Engineer: The target is a sugar transferase from Flavobacterium: MLFKQIRIGYKGIPFTLYKFRTFTKDGSKPTFFGTILRKTKLDELPQLYNLLKGDMVLVGPRPDVPGYADRLEGADAIILEVKPGITGLASLKYRNEELLLERQVDSQRYNDEIIWPDKVRINRWYLSHRSVLMDVTIIFYTLFPLPFDVDRYMDNYKV

The starting binder, our first template, is: SNKKVSAEVFLEEDSEGKLFYLFKVYIIDEDGNPYIEEYPVPYYMLSERDLDRYKEVLIQHIKNQ

Here is the predicted structure of the unmutated complex.
Amino acid sequence: MLFKQIRIGYKGIPFTLYKFRTFTKDGSKPTFFGTILRKTKLDELPQLYNLLKGDMVLVGPRPDVPGYADRLEGADAIILEVKPGITGLASLKYRNEELLLERQVDSQRYNDEIIWPDKVRINRWYLSHRSVLMDVTIIFYTLFPLPFDVDRYMDNYKV
Amino acid sequence: SNKKVSAEVFLEEDSEGKLFYLFKVYIIDEDGNPYIEEYPVPYYMLSERDLDRYKEVLIQHIKNQ
């Protein structure tokens, strides 16, 4: 049913993130609908409740567990100065991060050393360049998972 | 808050063989009633060095509810 995680939100304040469980309660096999929800990202629909509660916004840096955003210092700490987003530019690049990490020998190290620093880079860029048009673009590619090269988008962006 | 809160972490495996941490939170509410809440976190999402940090943040968050 619903599962809970603690995430770091606005100003470093923790909040409860809600998610659907996508496999059976005893963990024996994923449900048919649970598999569909994961592939379509609909297992994250309970985060609309977080939006209504004011913990999150539609577009912004996605919240992480303690140990990531709450360790940010200096210029990187700007990421904590906004509410976290249900989707975001970094979220688009890493929409398949679970699959990427399954191929790594040490998934935790790869996340800590490769993915997280890259998410920080992208999130800072987004915060410096955000606009209504950019947010609409992010929402569109979240709903319609067409090819979208985030790094090329950033490199070609005109002020 | 007069809640008494403690937590344990377990490393578990889901039905697909994927590892995750399960934080079991043991709560004694203000009326003295015990219950458990569970907070699963995918293995890739949380470094082993941050298990104690997650646990402490979780305990304090629940105490403040």

Analyst: Nothing here comes from an assay; all structures and effects on binding are a model's predictions.

Engineer: Where does Val41Arg+Gln65Tyr land relative to the template?

Analyst: Far below it, as predicted. Binder Val41, in the third strand, only grazes target Gln5 and Val65, and the binder's terminal Gln65 grazes target Thr16. The mutant cannot be placed reliably, so the cause is unclear.

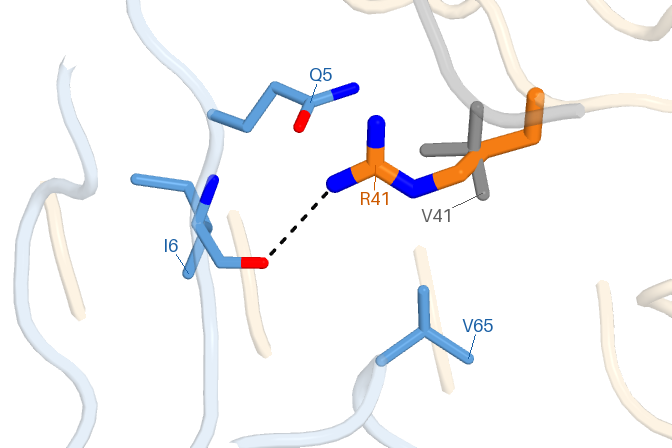
Val41Arg beside target Gln5, Ile6 and Val65, with the old side chain gray, the new one orange and target residues blue. These views use one predicted model apiece and draw its polar contacts as dashes; the discussion ignores those that don't recur across predictions.

Engineer: Is Lys18Leu+Arg49Asp worth pursuing?

Analyst: No, predicted binding is much worse. Leucine cannot make the salt bridges from second-strand Lys18 to target Glu98 and Glu102. Helix Asp49 removes a like-charge pairing with target Arg71 but hardly reaches it, and binder Ser47 loses its hydrogen bond to target Asp112. The lost polar contacts probably outweigh any relief.

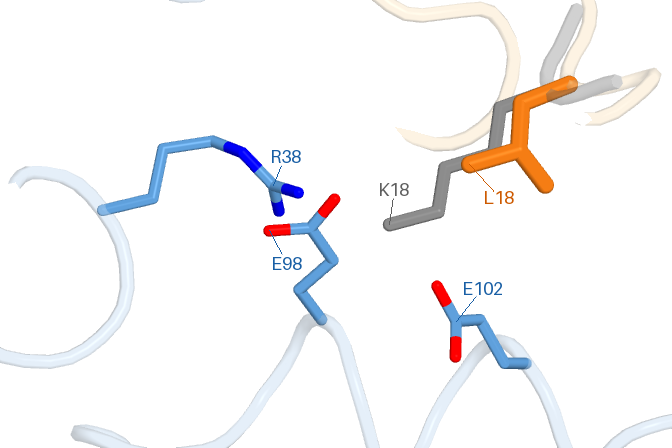
Lys18Leu with target Arg38, Glu98 and Glu102.

Engineer: What would you expect from Asp50Ser+Val57Met in the helix?

Analyst: Much weaker binding. Ser50 trades a salt bridge with target Arg71 for a hydrogen bond and leaves Gly67. Met57 additionally reaches target Ile8, but binder Arg53 stops resting against target Pro66 and Arg71. Either substitution might disturb how the helix sits.

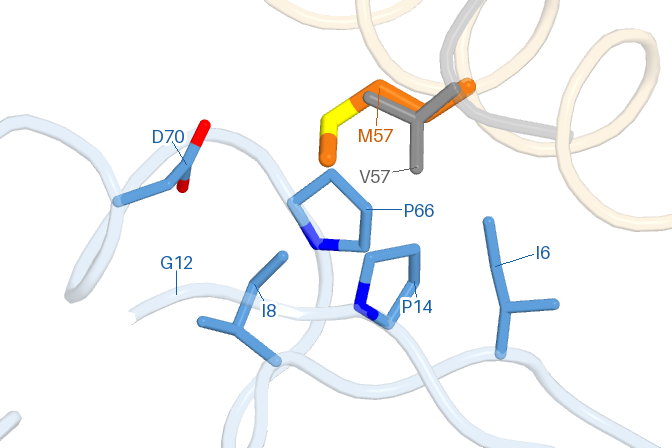
Val57Met with target Ile8, Pro14 and Pro66.

Engineer: True or false: Tyr44Asn+Arg53Ser weakens binding.

Analyst: True, and greatly, in the prediction. The template's loop Tyr44 lies against target Glu97, Glu98 and Leu101, while Arg53 pairs with target Asp70. Shorter side chains plausibly give up both, but the mutant's placement is too uncertain to tell.

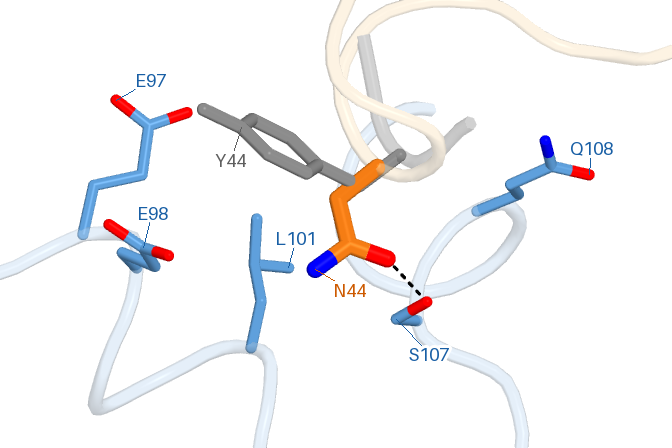
Tyr44Asn with target Glu97, Glu98 and Leu101.

Engineer: Does Ser15Asp+Arg53Lys bind less or more avidly?

Analyst: Less avidly, the model suggests. Loop residue 15 exchanges contact with target Gly27 and Ser28 for a hydrogen bond to Thr24. Lys53 keeps the salt bridge to target Asp70 but no longer leans on Arg71.

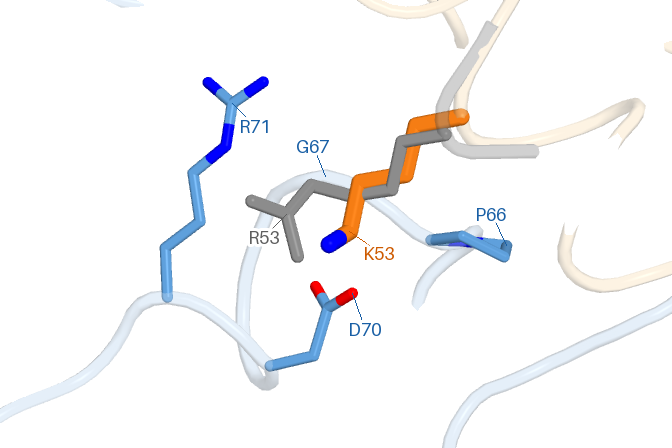
Arg53Lys with target Pro66, Gly67, Asp70 and Arg71.

Engineer: Does Ser15Tyr+Arg53Lys improve complementarity?

Analyst: No, computed binding worsens. Tyr15 moves onto target Phe23 and Pro30, while Lys53 keeps Asp70 but loses packing against Pro66 and Arg71. Arginine's broad, flat tip may fit better there, though both lysine mutants also lose Ser15.

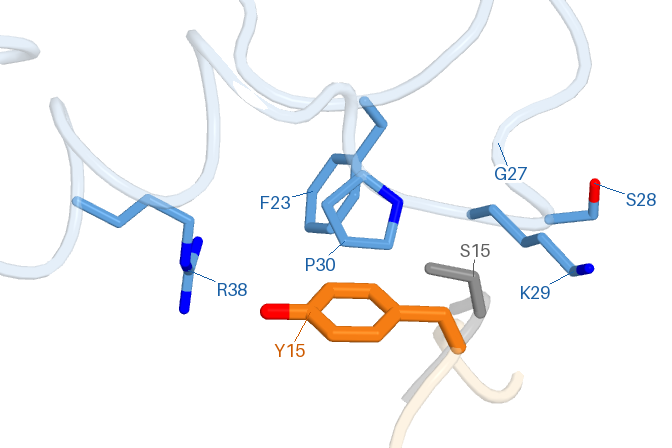
Ser15Tyr with target Phe23, Gly27, Ser28 and Pro30.

Engineer: Where does Tyr44Phe+Leu46Ala land?

Analyst: On par with the template, by prediction. Phe44 covers the same target residues, so the hydroxyl looks dispensable. Ala46, in the same loop, loses contact with target Val65 but keeps the backbone hydrogen bond to Gln108, which needs no particular side chain.

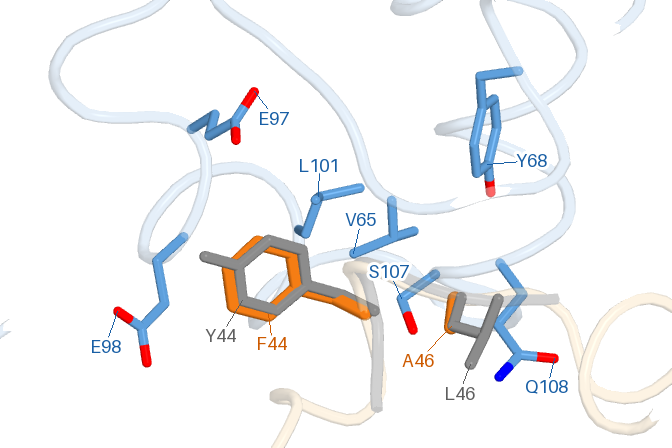
Tyr44Phe+Leu46Ala with target Val65, Glu97, Glu98, Leu101 and Gln108.

Engineer: Is Tyr39Trp+Tyr44His worth pursuing?

Analyst: Not for binding, which is modelled as about unchanged. Third-strand Trp39 extends beyond target Lys4 and Gln5 to Ile6 and Thr16, while binder Leu58 loses Ile6. His44 retains only target Leu101. Gains and losses may cancel.

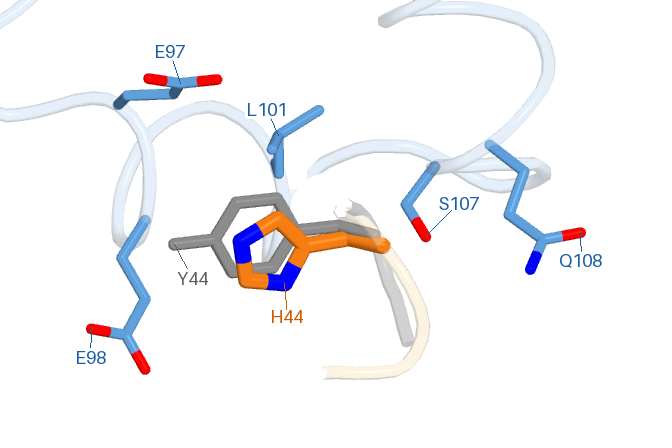
Tyr44His with target Glu97, Glu98 and Leu101.

Engineer: What should I expect from Glu16Ser+Tyr44Glu?

Analyst: Expect much weaker binding. Loop residue 16 loses its salt bridge to target Arg38, and binder Tyr21 its hydrogen bond to target Gln108. Glu44 touches only target Leu101, as histidine did, but brings negative charge near Glu97 and Glu98, so repulsion may contribute.

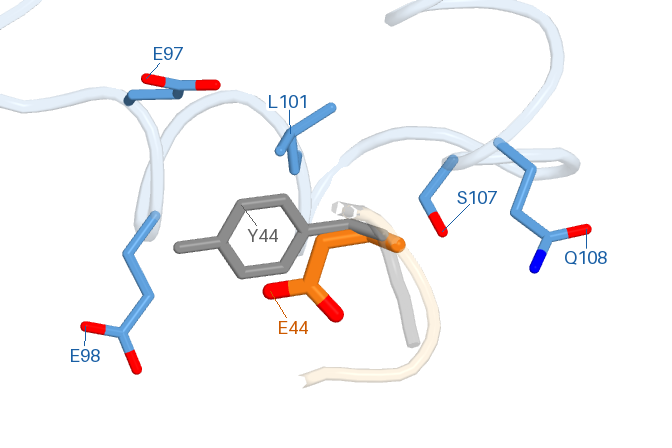
Tyr44Glu with target Glu97, Glu98 and Leu101.

Engineer: True or false: Pro40Tyr+Asp50Phe makes a weaker binder.

Analyst: False, it is predicted to be stronger and becomes the template. Third-strand Tyr40 keeps target Phe3 and Gln5 and adds a backbone-to-backbone hydrogen bond with Lys4, plausibly because proline lacks an amide hydrogen to donate. Phe50 gives up the salt bridge but lies against target Gly67, Tyr68 and Arg71. Binder Glu48 and Arg49 also engage target Gln108 and Asp112, respectively. Either substitution could be responsible.

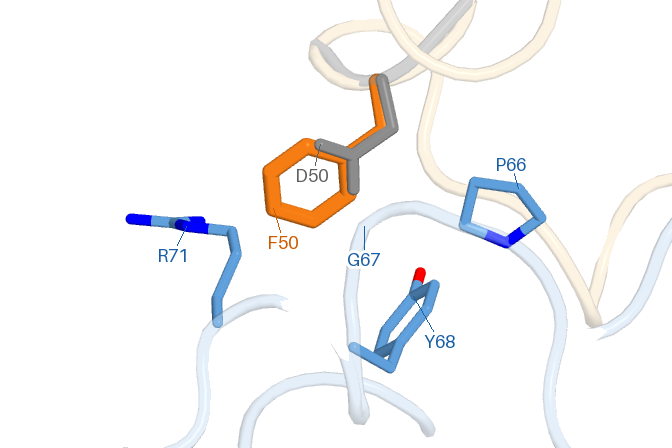
Asp50Phe with target Gly67, Tyr68 and Arg71.

Engineer: Does Ser47Ala+Phe50Asn bind less or more avidly than this template?

Analyst: About equally, in the model. Loop Ala47 loses the hydrogen bond to target Asp112, but keeps its backbone bond to Tyr68 and touches Gln108. Asn50 stays against target Gly67 and hydrogen-bonds to Arg71, so a ring seems optional there.

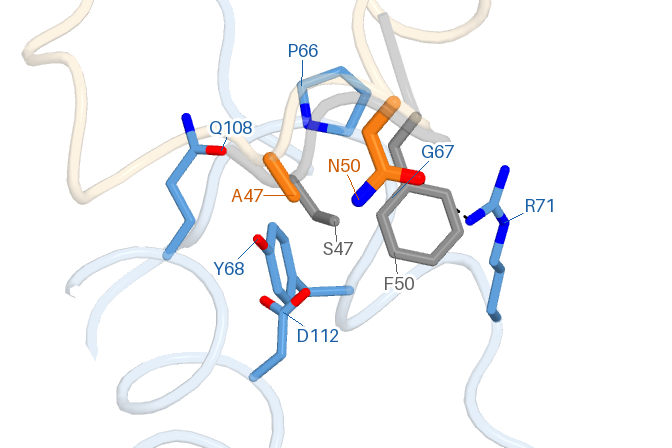
Ser47Ala+Phe50Asn with target Gly67, Tyr68, Arg71, Gln108 and Asp112.

Engineer: Does Glu38Asp+Leu46Val improve the fit?

Analyst: No, predicted binding worsens. Binder residue 38, in the third strand, only brushes target Lys4 either way. Val46 shifts from target Val65 to Tyr68, and binder Tyr39 loses target Ile6. Alanine was tolerated without Val65, so valine's branching or Asp38 may be at fault.

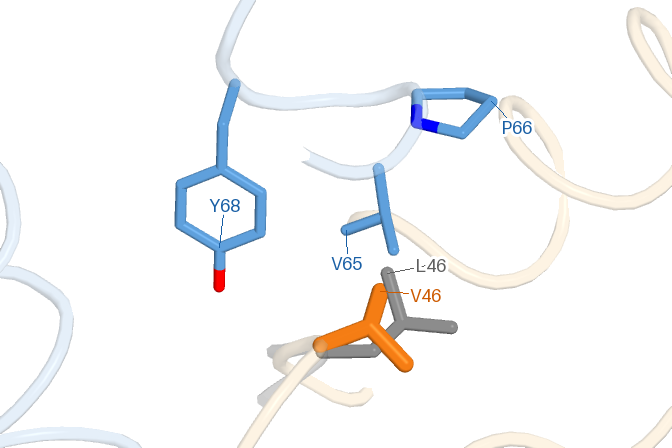
Leu46Val with target Val65, Pro66 and Tyr68.

Engineer: Where does Glu38Lys+Leu46Phe land?

Analyst: Far below the template, as computed. Phe46 touches both target Val65 and Tyr68, but binder Ser47 loses its bond to target Asp112. The ring may crowd the loop, or Lys38 may be unwelcome beside target Lys4, though it scarcely reaches it.

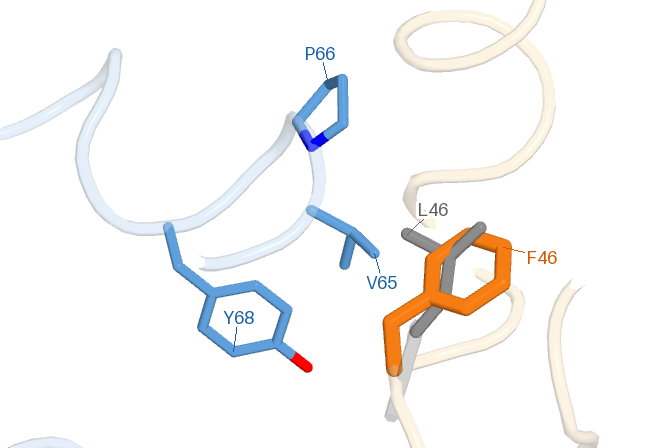
Leu46Phe with target Val65, Pro66 and Tyr68.

Engineer: Is Tyr40Glu+Leu51Ala worth pursuing?

Analyst: Yes, it is predicted to bind better and becomes the template. Glu40 preserves the Phe3 contact and the backbone bonds to target Lys4 and Gln5, and adds a salt bridge to Arg21. Helix residue 51 has no lasting target contact either way, so the charge pair is the likelier cause, although it isn't isolated.

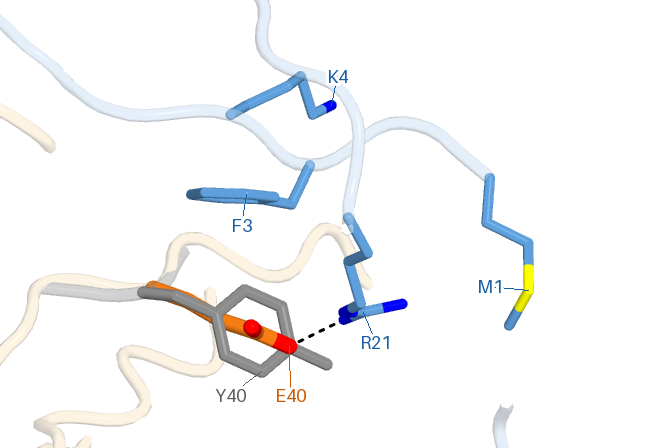
Tyr40Glu with target Phe3, Lys4 and Arg21.

Engineer: What would you expect from Pro42His+Ser47Ala?

Analyst: Weaker binding, probably. Third-strand Pro42 skims target Gln5, whereas His42 meets Phe23. Ala47 again loses target Asp112, and binder Met45 leaves target Val65. Ala47 was tolerated alongside Asn50, so suspicion leans toward losing the proline, which may shape the following loop.

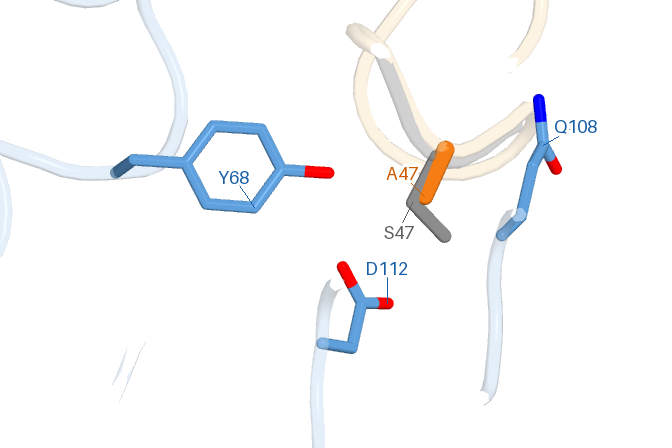
Ser47Ala with target Tyr68, Gln108 and Asp112.

Engineer: True or false: Glu40Arg+Tyr43Phe weakens binding.

Analyst: True, the predicted drop is large. Arg40 loses its hold on target Phe3, Lys4, Gln5 and Arg21, and merely grazes Leu133. Loop residue 43 lets go of target Gln108, and binder Met45 and Leu46 leave Val65. Repulsion from target Arg21 could explain this shift, though Phe43 may contribute.

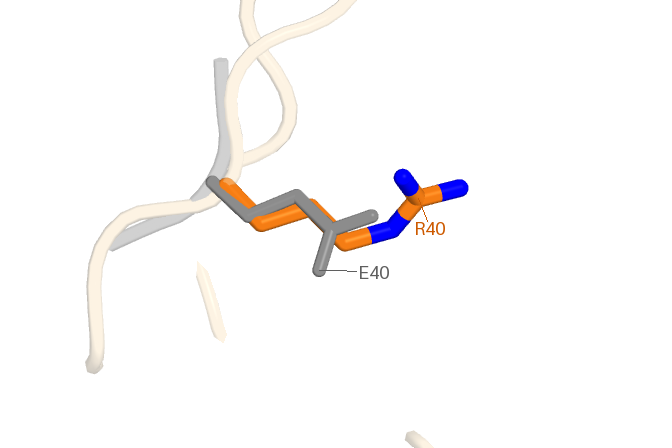
Glu40Arg, with the old binder laid onto the new pose.

Engineer: Does Glu37Asp+Pro42Lys bind less or more avidly?

Analyst: Far less avidly, by prediction, with no dependable placement. Third-strand Glu37 forms a salt bridge with target Lys4 that the shorter aspartate might miss, and Lys42 replaces the rigid proline with a positive charge near target Arg21. Both explanations are conjecture.

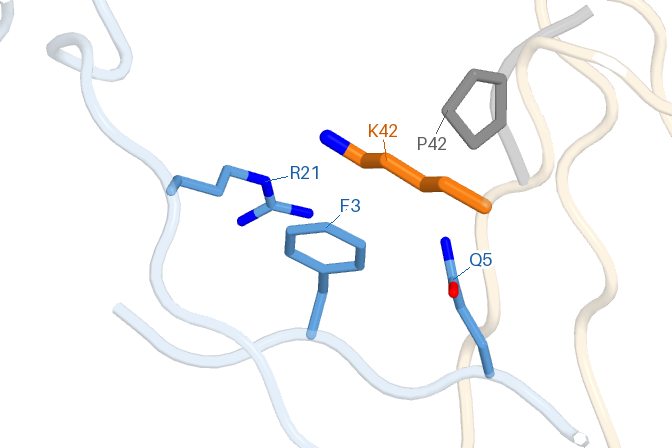
Pro42Lys, laid onto the earlier design's pose, with target Phe3, Gln5 and Arg21.

Engineer: Which design is best overall?

Analyst: The one carrying Pro40Glu+Asp50Phe+Leu51Ala, predicted to bind far better than the start, with a confidently modelled interface: SNKKVSAEVFLEEDSEGKLFYLFKVYIIDEDGNPYIEEYEVPYYMLSERFADRYKEVLIQHIKNQ

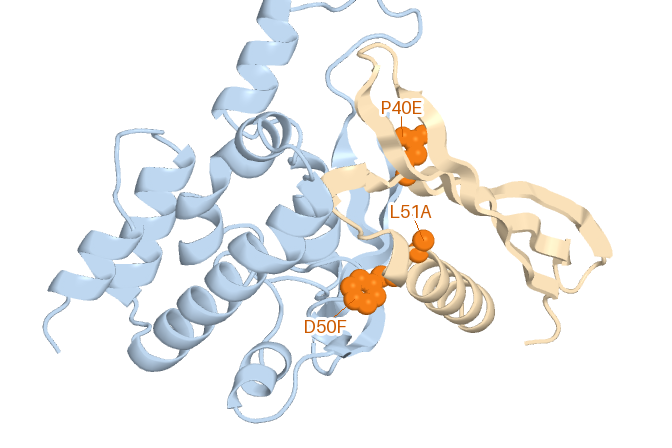
The whole final complex, target pale blue and binder pale orange, with side chains that differ from the start as orange spheres.

Engineer: What does this target want from a binder?

Analyst: The predictions favor a strand running along target Phe3 to Gln5, with a free backbone amide and an acidic side chain at binder position 40, facing target Arg21. They favor keeping binder Glu37, Lys18 and Arg53 opposite target Lys4, Glu98 and Glu102, and Asp70, respectively.

The binder's loop holds target Gln108 through backbone bonds, and suits an aromatic ring at 44 and leucine or alanine at 46. In the helix, phenylalanine or asparagine at 50 suits target Gly67 and Arg71. Binder Tyr54, Val57, Leu58 and His61 cover the nonpolar patch of target Ile6, Pro14 and Pro66, though only Val57 was varied.

Since substitutions came in pairs, the warnings are tentative: avoid positive charge at binder position 40, glutamate or asparagine at 44, valine or phenylalanine at 46, and replacing Val41 or Pro42.